How does an antibody hold a surface where charged and oily side chains sit side by side? Our target, an HTH asnC-type domain-containing protein, offers a mostly helical site that mixes acids and arginines with phenylalanine, proline and leucine. Covering nonpolar groups is generally favorable, but a charge taken out of water needs a new partner. Every structure and binding effect we discuss is computed, and none is measured.

Here is the target: MDQIDLKLIELLRRDARVSISEISSRLNISRATVRARMKKLEKKGVIRGYSIILHNDKTDNFIRGIMMIEVDRHNADRVADILSAFPEVDFIHTTNGRFDLIIELKTQNLAEFDTILRNIRLVSGIKASETHLLLATRRAVLKSR

And here is the starting antibody Fv: VH: QVQLVQSGAEVKKPGASVKVSCKASGYTFTWYDMHWVRQAPGQGLEWIGKIYPGDDQTHFNQKFEDRATLTVDRSTSTVYMELSSLRSEDTAVYYCAKFLAIRLDYWGQGTTVTVSS VL: DIQMTQSPSSLSASVGDRVTITCRTSGNRFNAVAWYQQKPGKAPKLLIYNAKYLGDAVPSRFSGSGSGTDYTLTISSLQPEDFATYYCQHVTPDSTTFGGGTKVEIK

Predicted starting complex, target first:
Amino acid sequence: MDQIDLKLIELLRRDARVSISEISSRLNISRATVRARMKKLEKKGVIRGYSIILHNDKTDNFIRGIMMIEVDRHNADRVADILSAFPEVDFIHTTNGRFDLIIELKTQNLAEFDTILRNIRLVSGIKASETHLLLATRRAVLKSR
Amino acid sequence: QVQLVQSGAEVKKPGASVKVSCKASGYTFTWYDMHWVRQAPGQGLEWIGKIYPGDDQTHFNQKFEDRATLTVDRSTSTVYMELSSLRSEDTAVYYCAKFLAIRLDYWGQGTTVTVSS
Amino acid sequence: DIQMTQSPSSLSASVGDRVTITCRTSGNRFNAVAWYQQKPGKAPKLLIYNAKYLGDAVPSRFSGSGSGTDYTLTISSLQPEDFATYYCQHVTPDSTTFGGGTKVEIK
């Protein structure tokens, strides 16, 4: 993946609806080249898809939480791999300090949240865990009004 | 690609023991539990037990606790299920299955064990 | 321990029919219910896990629902390759239990 592909991806990250003409102009390459590169990135799976972002109060009623996990030495990769197989685990972060992993949980309701906490604690190699339910979320980059 | 390959069919007499192997490939063997499930002719699935190859910890269906043994050979990525004091009702197809999170995602081809006089 | 009661034990249906299979647990445990399809002479294949999620490469005509003690597997439009036996499974930390099975036959 070259510098042109990286710049193309950056433009699409900011606005997936950016026109072929604008990409062509900004990157100083032909429209045909833009189309060819986009198709190549999609076919190779570098671009897996496109999505929309909706306002929170319209569609997002998920229960969200963070679980901080301390693992036995040498188990972080194993535990992370097992945790990635739970659909309720949205993100897994490797971290430094007392905890080794931080995972972000997303469920449709509190009953499912309780269930995934119990299931995760069955994974061997976890020494300790600490879970925080996210009661409200504010976006730092949202425009002030 | 995950693959579980089991040993061949066995014919045993009542009172004998049988040891079925399950060789795993395509994943990190010591990271996931291996389950054993059997199916008698015309019957449903019956759970025997499981083993964690990382530390050899086992759990068994109470029905089999006194007769079943699960062991691993980490050097060959192989799990062994031994069932002793065989009876005719132990005639079944025996499956190994890989556990992922809360599901059995890959199964071996099955090993037929026949117990007859 | 946990008892899984699966119903019906068999059913007859035509291609295109909507088929519903139920599974009831004796315990109110996790949504750790999975569904498997088994064809004669073959090992079971995972269809649904955690009550509602599709296994790998499983057609979207299969769906699962339920919580607590009652769970269902639904085939929205039965296809010729769906004639098989279906099993529910409940998992706990120390054990697993299968339902008795449901044989789906062509009408």

Numbering runs sequentially along each chain, with no antibody scheme. Antibody residues are marked heavy or light, and all others belong to the target. Each mutant is built on the best design so far, the incumbent, and compared with it.

We begin with light Arg29Ile/Phe30Tyr/Val91Tyr, which is predicted to strengthen binding. In CDR-L1, light Tyr30 lies against target Arg118 as the phenylalanine did, and its backbone now hydrogen-bonds to Asn119. In CDR-L3, light Tyr91 reaches Leu122, where the valine had no lasting contact. Light position 29 stays off the target. Either new contact could explain the gain, and all three swaps go forward.

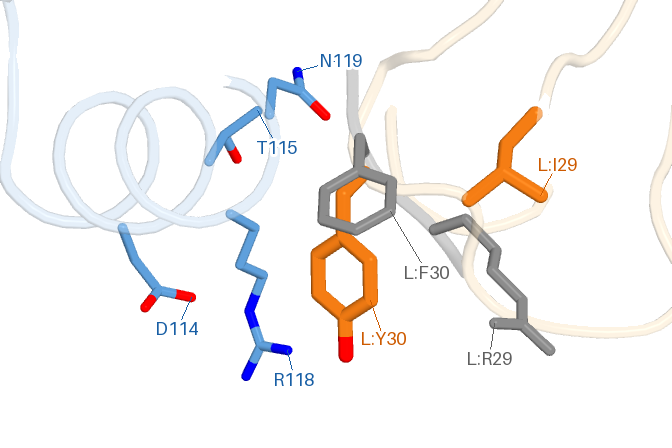
Light Phe30Tyr and Arg29Ile, with old side chains in gray, new ones in orange, and target residues including Arg118 and Asn119 in blue. In every panel, a dashed line is a polar contact in that particular model; only those that persist from model to model count as bonds in the text.

Next comes heavy Ala101Phe with light Asn31Thr, and predicted affinity is far lower. In the incumbent, heavy Ala101 in CDR-H3 rests against Phe86, and light Asn31 in CDR-L1 against Thr115. The mutant cannot be placed reliably on the target, so we have no new contacts to read, and cannot divide the blame.

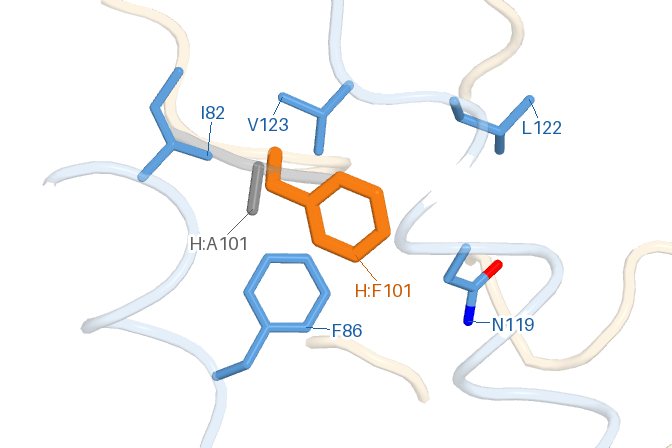
Heavy Ala101Phe beside target Ile82, Phe86, Asn119 and Leu122.

Heavy Leu100Val with light Asn50Tyr is predicted to weaken binding. Light Asn50, in CDR-L2, only grazes the target, whereas tyrosine meets Glu88, Thr115, Ile116 and Asn119, hydrogen-bonding to Asn119 and the Ile116 backbone. Meanwhile the shorter heavy Val100 nearly loses the leucine's contact with Ala85. That loss may matter, or the tyrosine may carry a hidden cost. Either way, added contacts do not guarantee improvement.

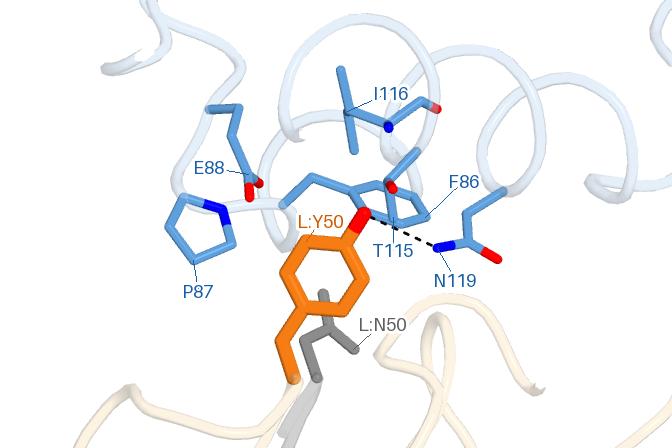
Light Asn50Tyr with target Glu88, Thr115, Ile116 and Asn119.

Now take light Pro93Tyr, in CDR-L3. It is predicted to destabilize the complex severely. The proline sits against Leu122, and with tyrosine no trustworthy binding arrangement emerges. Proline is compact and restricts its backbone, so the swap plausibly disturbs both the fit and the loop's shape.

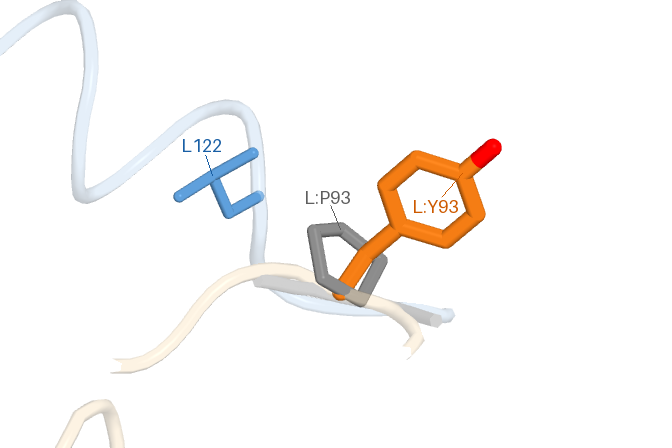
Light Pro93Tyr next to target Leu122.

What about heavy Leu100Trp? This swap is predicted to be very harmful. Leucine lies against Ala85, while the tryptophan mutant has no dependable position on the target. A reasonable inference is that the large, rigid indole does not fit the space that leucine occupies.

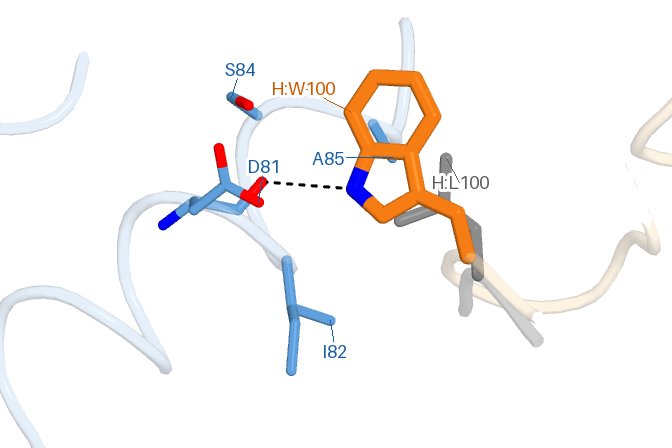
Heavy Leu100Trp with target Asp81, Ile82, Ser84 and Ala85.

With light Ala32Val/Thr96Leu, predicted affinity is higher. In CDR-L1, light Ala32 merely brushes Asn119, but valine settles against Leu122, a natural nonpolar pairing. Light position 96, in CDR-L3, has no persistent target contact before or after, so any contribution is probably indirect. Heavy Arg103 loses its hydrogen bond to the Ala85 backbone, yet this mutant becomes the incumbent.

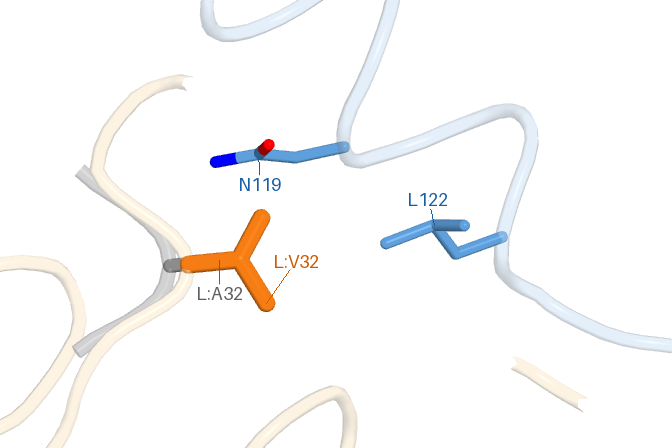
Light Ala32Val beside target Asn119 and Leu122.

In CDR-L2, light Lys52Asp/Tyr53Asn is predicted to weaken binding greatly. Light Lys52 forms a salt bridge with Glu112, while light Tyr53 covers Pro87 and Glu88 and hydrogen-bonds to the latter. The mutant's placement is too uncertain to interpret. Chemistry suggests two inseparable problems: an acid brought toward an acid, and a ring taken off a proline.

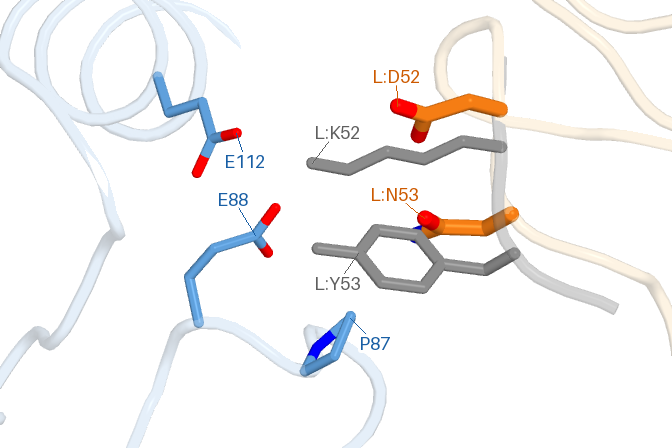
Light Lys52Asp and Tyr53Asn with target Pro87, Glu88 and Glu112.

Light Ala51Gly, in the same loop, is inferior by the score. Neither residue makes lasting contact with the target, but light Asn31 loses its contact with Thr115. Perhaps glycine loosens the local structure that positions neighboring residues.

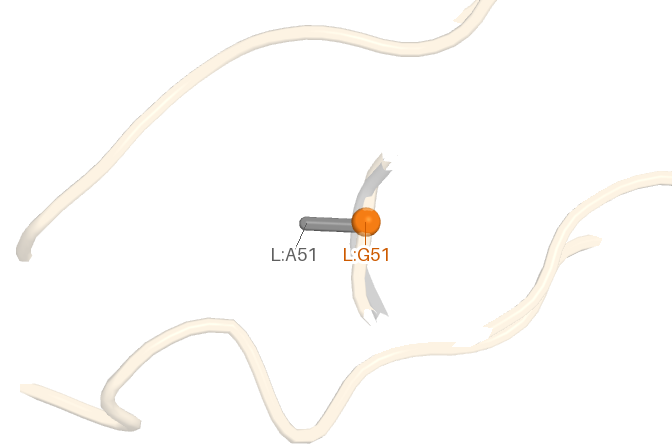
Light Ala51Gly, with no target residue near enough to draw.

For light Tyr30Ile, predicted affinity is much lower. Isoleucine still touches Arg118. Elsewhere, light Val32 leaves Leu122 and heavy Leu100 gains Ile82. These shifts do not clearly account for so large a drop. A flat aromatic ring may simply suit arginine better than a branched aliphatic group does.

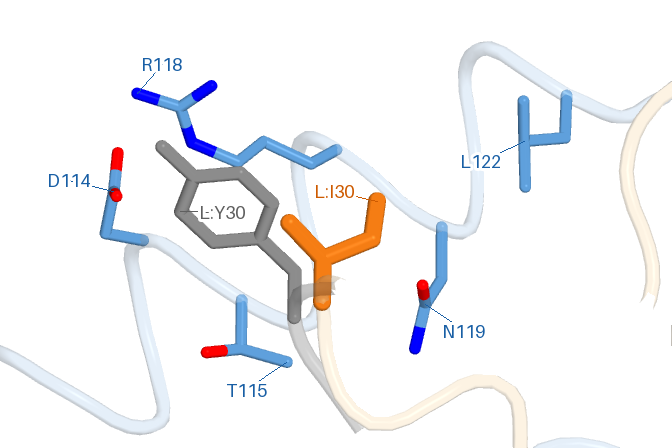
Light Tyr30Ile with target Thr115, Arg118, Asn119 and Leu122.

Pairing heavy Leu100Gly with light Tyr53Asn is predicted to destabilize the complex badly. We remove the side chain that meets Ala85 along with the ring over Pro87 and Glu88, and no reliable complex results. Glycine may also slacken CDR-H3, but either swap could be responsible.

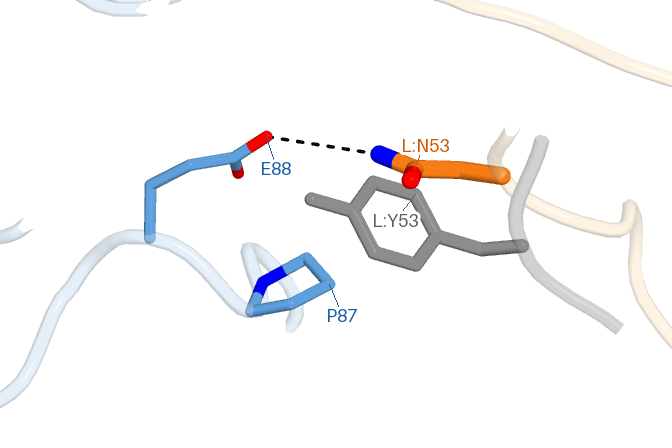
Light Tyr53Asn beside target Pro87 and Glu88.

Light Tyr49Met/Tyr53Trp is predicted to be harmful. Tryptophan preserves the contacts with Pro87 and Glu88, hydrogen bond included, and heavy Arg103 regains its bond to the Ala85 backbone. However, light Tyr49, a framework residue, also leans on Pro87, and methionine does not. That is the visible loss, although the bulkier tryptophan could contribute.

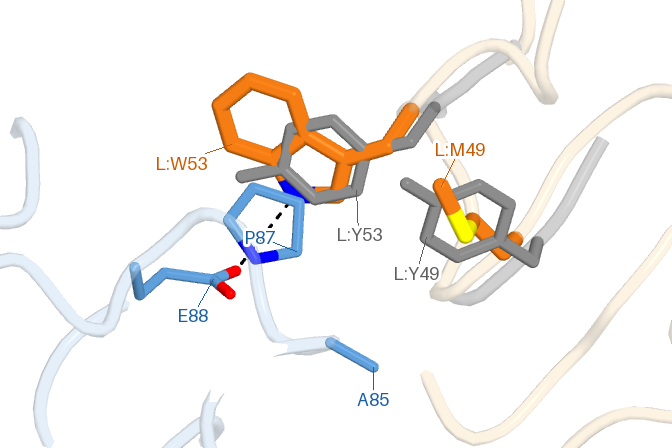
Light Tyr49Met and Tyr53Trp with target Ala85, Pro87 and Glu88.

Heavy Ala101Phe with light Tyr30Val is far inferior by the score. Heavy Phe101 keeps Phe86 and extends to Asn119 and Leu122. Light Val30 touches Thr115 and Arg118, while light Val32 loses Leu122. We have already seen a large cost when light position 30 loses its ring, so that may suffice here. The effect of heavy Phe101 alone remains unknown.

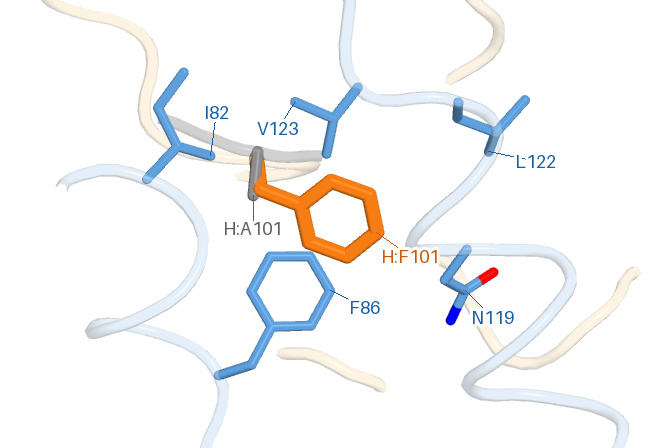
Heavy Ala101Phe among target Phe86, Asn119, Leu122 and Val123.

Now heavy Ile102Leu, in CDR-H3, which is predicted to stabilize the complex. The incumbent's isoleucine only skims Leu122, whereas leucine nestles against Phe86, Asn119 and Leu122. The two are isomers, so moving the branch outward seems to give a better shape for this largely nonpolar patch. Heavy Arg103 recovers its bond to the Ala85 backbone, although light Val32 eases away from Leu122. We carry this swap forward.

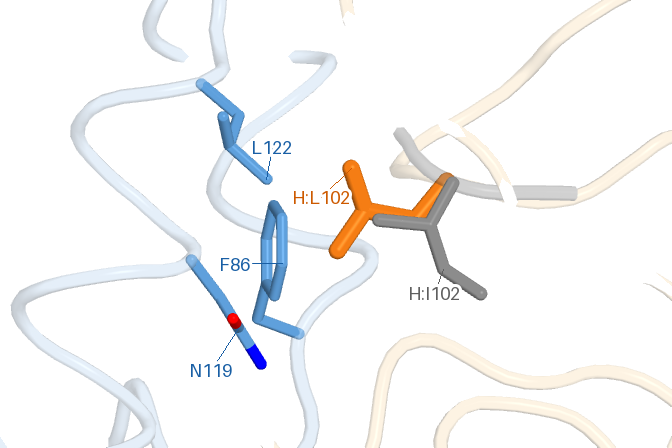
Heavy Ile102Leu with target Phe86, Asn119 and Leu122.

With light Asn50Leu/Tyr53Lys/Pro93Arg, predicted affinity is lower. Light Leu50 makes firmer contact with Phe86, and light Lys53 stays on Pro87 while forming a salt bridge with Glu88. Light Arg93, though, gives up the proline's contact with Leu122. The gains apparently fail to repay the loss of the proline, the aromatic ring, or both.

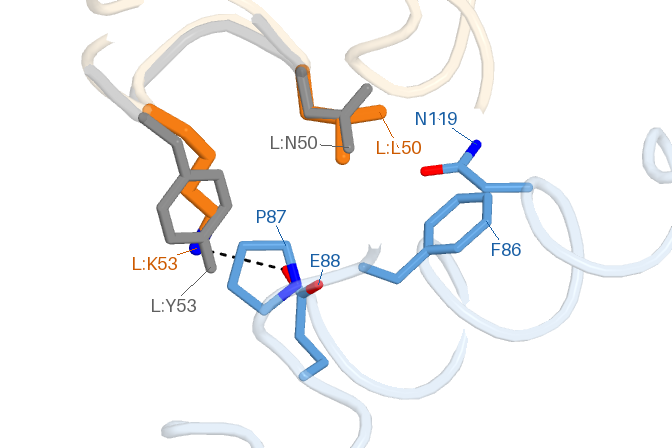
Light Asn50Leu and Tyr53Lys with target Phe86, Pro87, Glu88 and Asn119.

Heavy Trp31Asp/Tyr52Phe with light Val32Thr is predicted to weaken binding. In CDR-H1, heavy Trp31 spreads across Asp77, Arg78 and Asp81. Aspartate holds only Arg78 and puts negative charge near Asp81. In CDR-H2, heavy Phe52 still touches Arg78 but lacks the tyrosine's hydrogen bond, and heavy Tyr32 loses its bond to Asp81. Light position 32 stays in marginal contact, so the heavy swaps are the likelier cause.

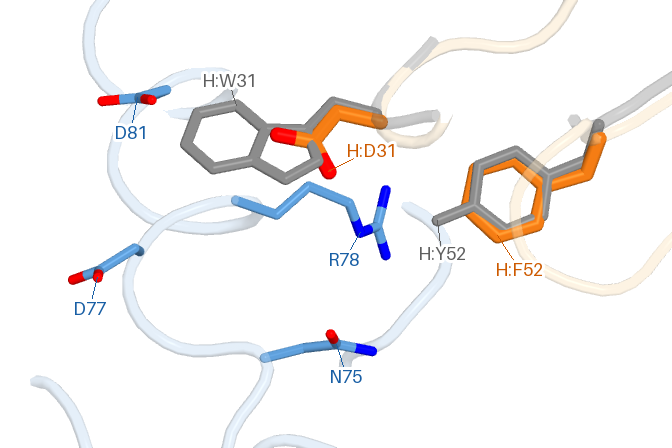
Heavy Trp31Asp and Tyr52Phe with target Asn75, Asp77, Arg78 and Asp81.

The best design, then, combines heavy Ile102Leu with light Arg29Ile/Phe30Tyr/Ala32Val/Val91Tyr/Thr96Leu. Its predicted affinity is far higher than that of the start, and its interface is modelled with confidence.

Here is its sequence: VH: QVQLVQSGAEVKKPGASVKVSCKASGYTFTWYDMHWVRQAPGQGLEWIGKIYPGDDQTHFNQKFEDRATLTVDRSTSTVYMELSSLRSEDTAVYYCAKFLALRLDYWGQGTTVTVSS VL: DIQMTQSPSSLSASVGDRVTITCRTSGNIYNVVAWYQQKPGKAPKLLIYNAKYLGDAVPSRFSGSGSGTDYTLTISSLQPEDFATYYCQHYTPDSLTFGGGTKVEIK

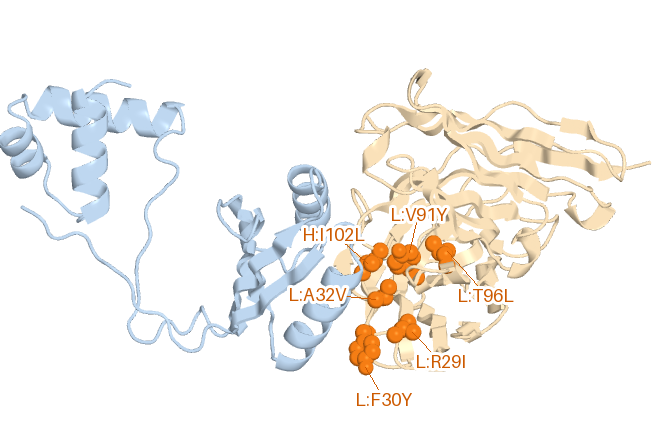
The whole final complex, with the target in pale blue, the antibody in pale orange, and side chains that differ from the start as orange spheres.

So what does this target want? Around Ala85, Phe86 and Leu122, the predictions favor modest, well-shaped nonpolar residues: heavy Leu100, heavy Ala101, heavy Leu102 and light Pro93, with heavy Arg103 bonding to the Ala85 backbone.

Around the charges, they favor aromatic residues that can also hydrogen-bond. Heavy Trp31, heavy Tyr32 and heavy Tyr52 cover the Arg78 and Asp81 region, light Tyr30 meets Arg118, and light Tyr49 and light Tyr53 cover the loop at Pro87 and Glu88. Light Lys52 supplies a positive partner for Glu112, and light Asn31 rests on Thr115.

Single swaps argue against tryptophan at heavy 100, tyrosine at light 93, isoleucine at light 30 and glycine at light 51. Combined swaps suggest, less directly, avoiding acids near the target's acids, shrinking heavy Leu100, or removing the rings over Pro87. Throughout, the predictions favor refining the fit while preserving these partners over simply collecting more contacts.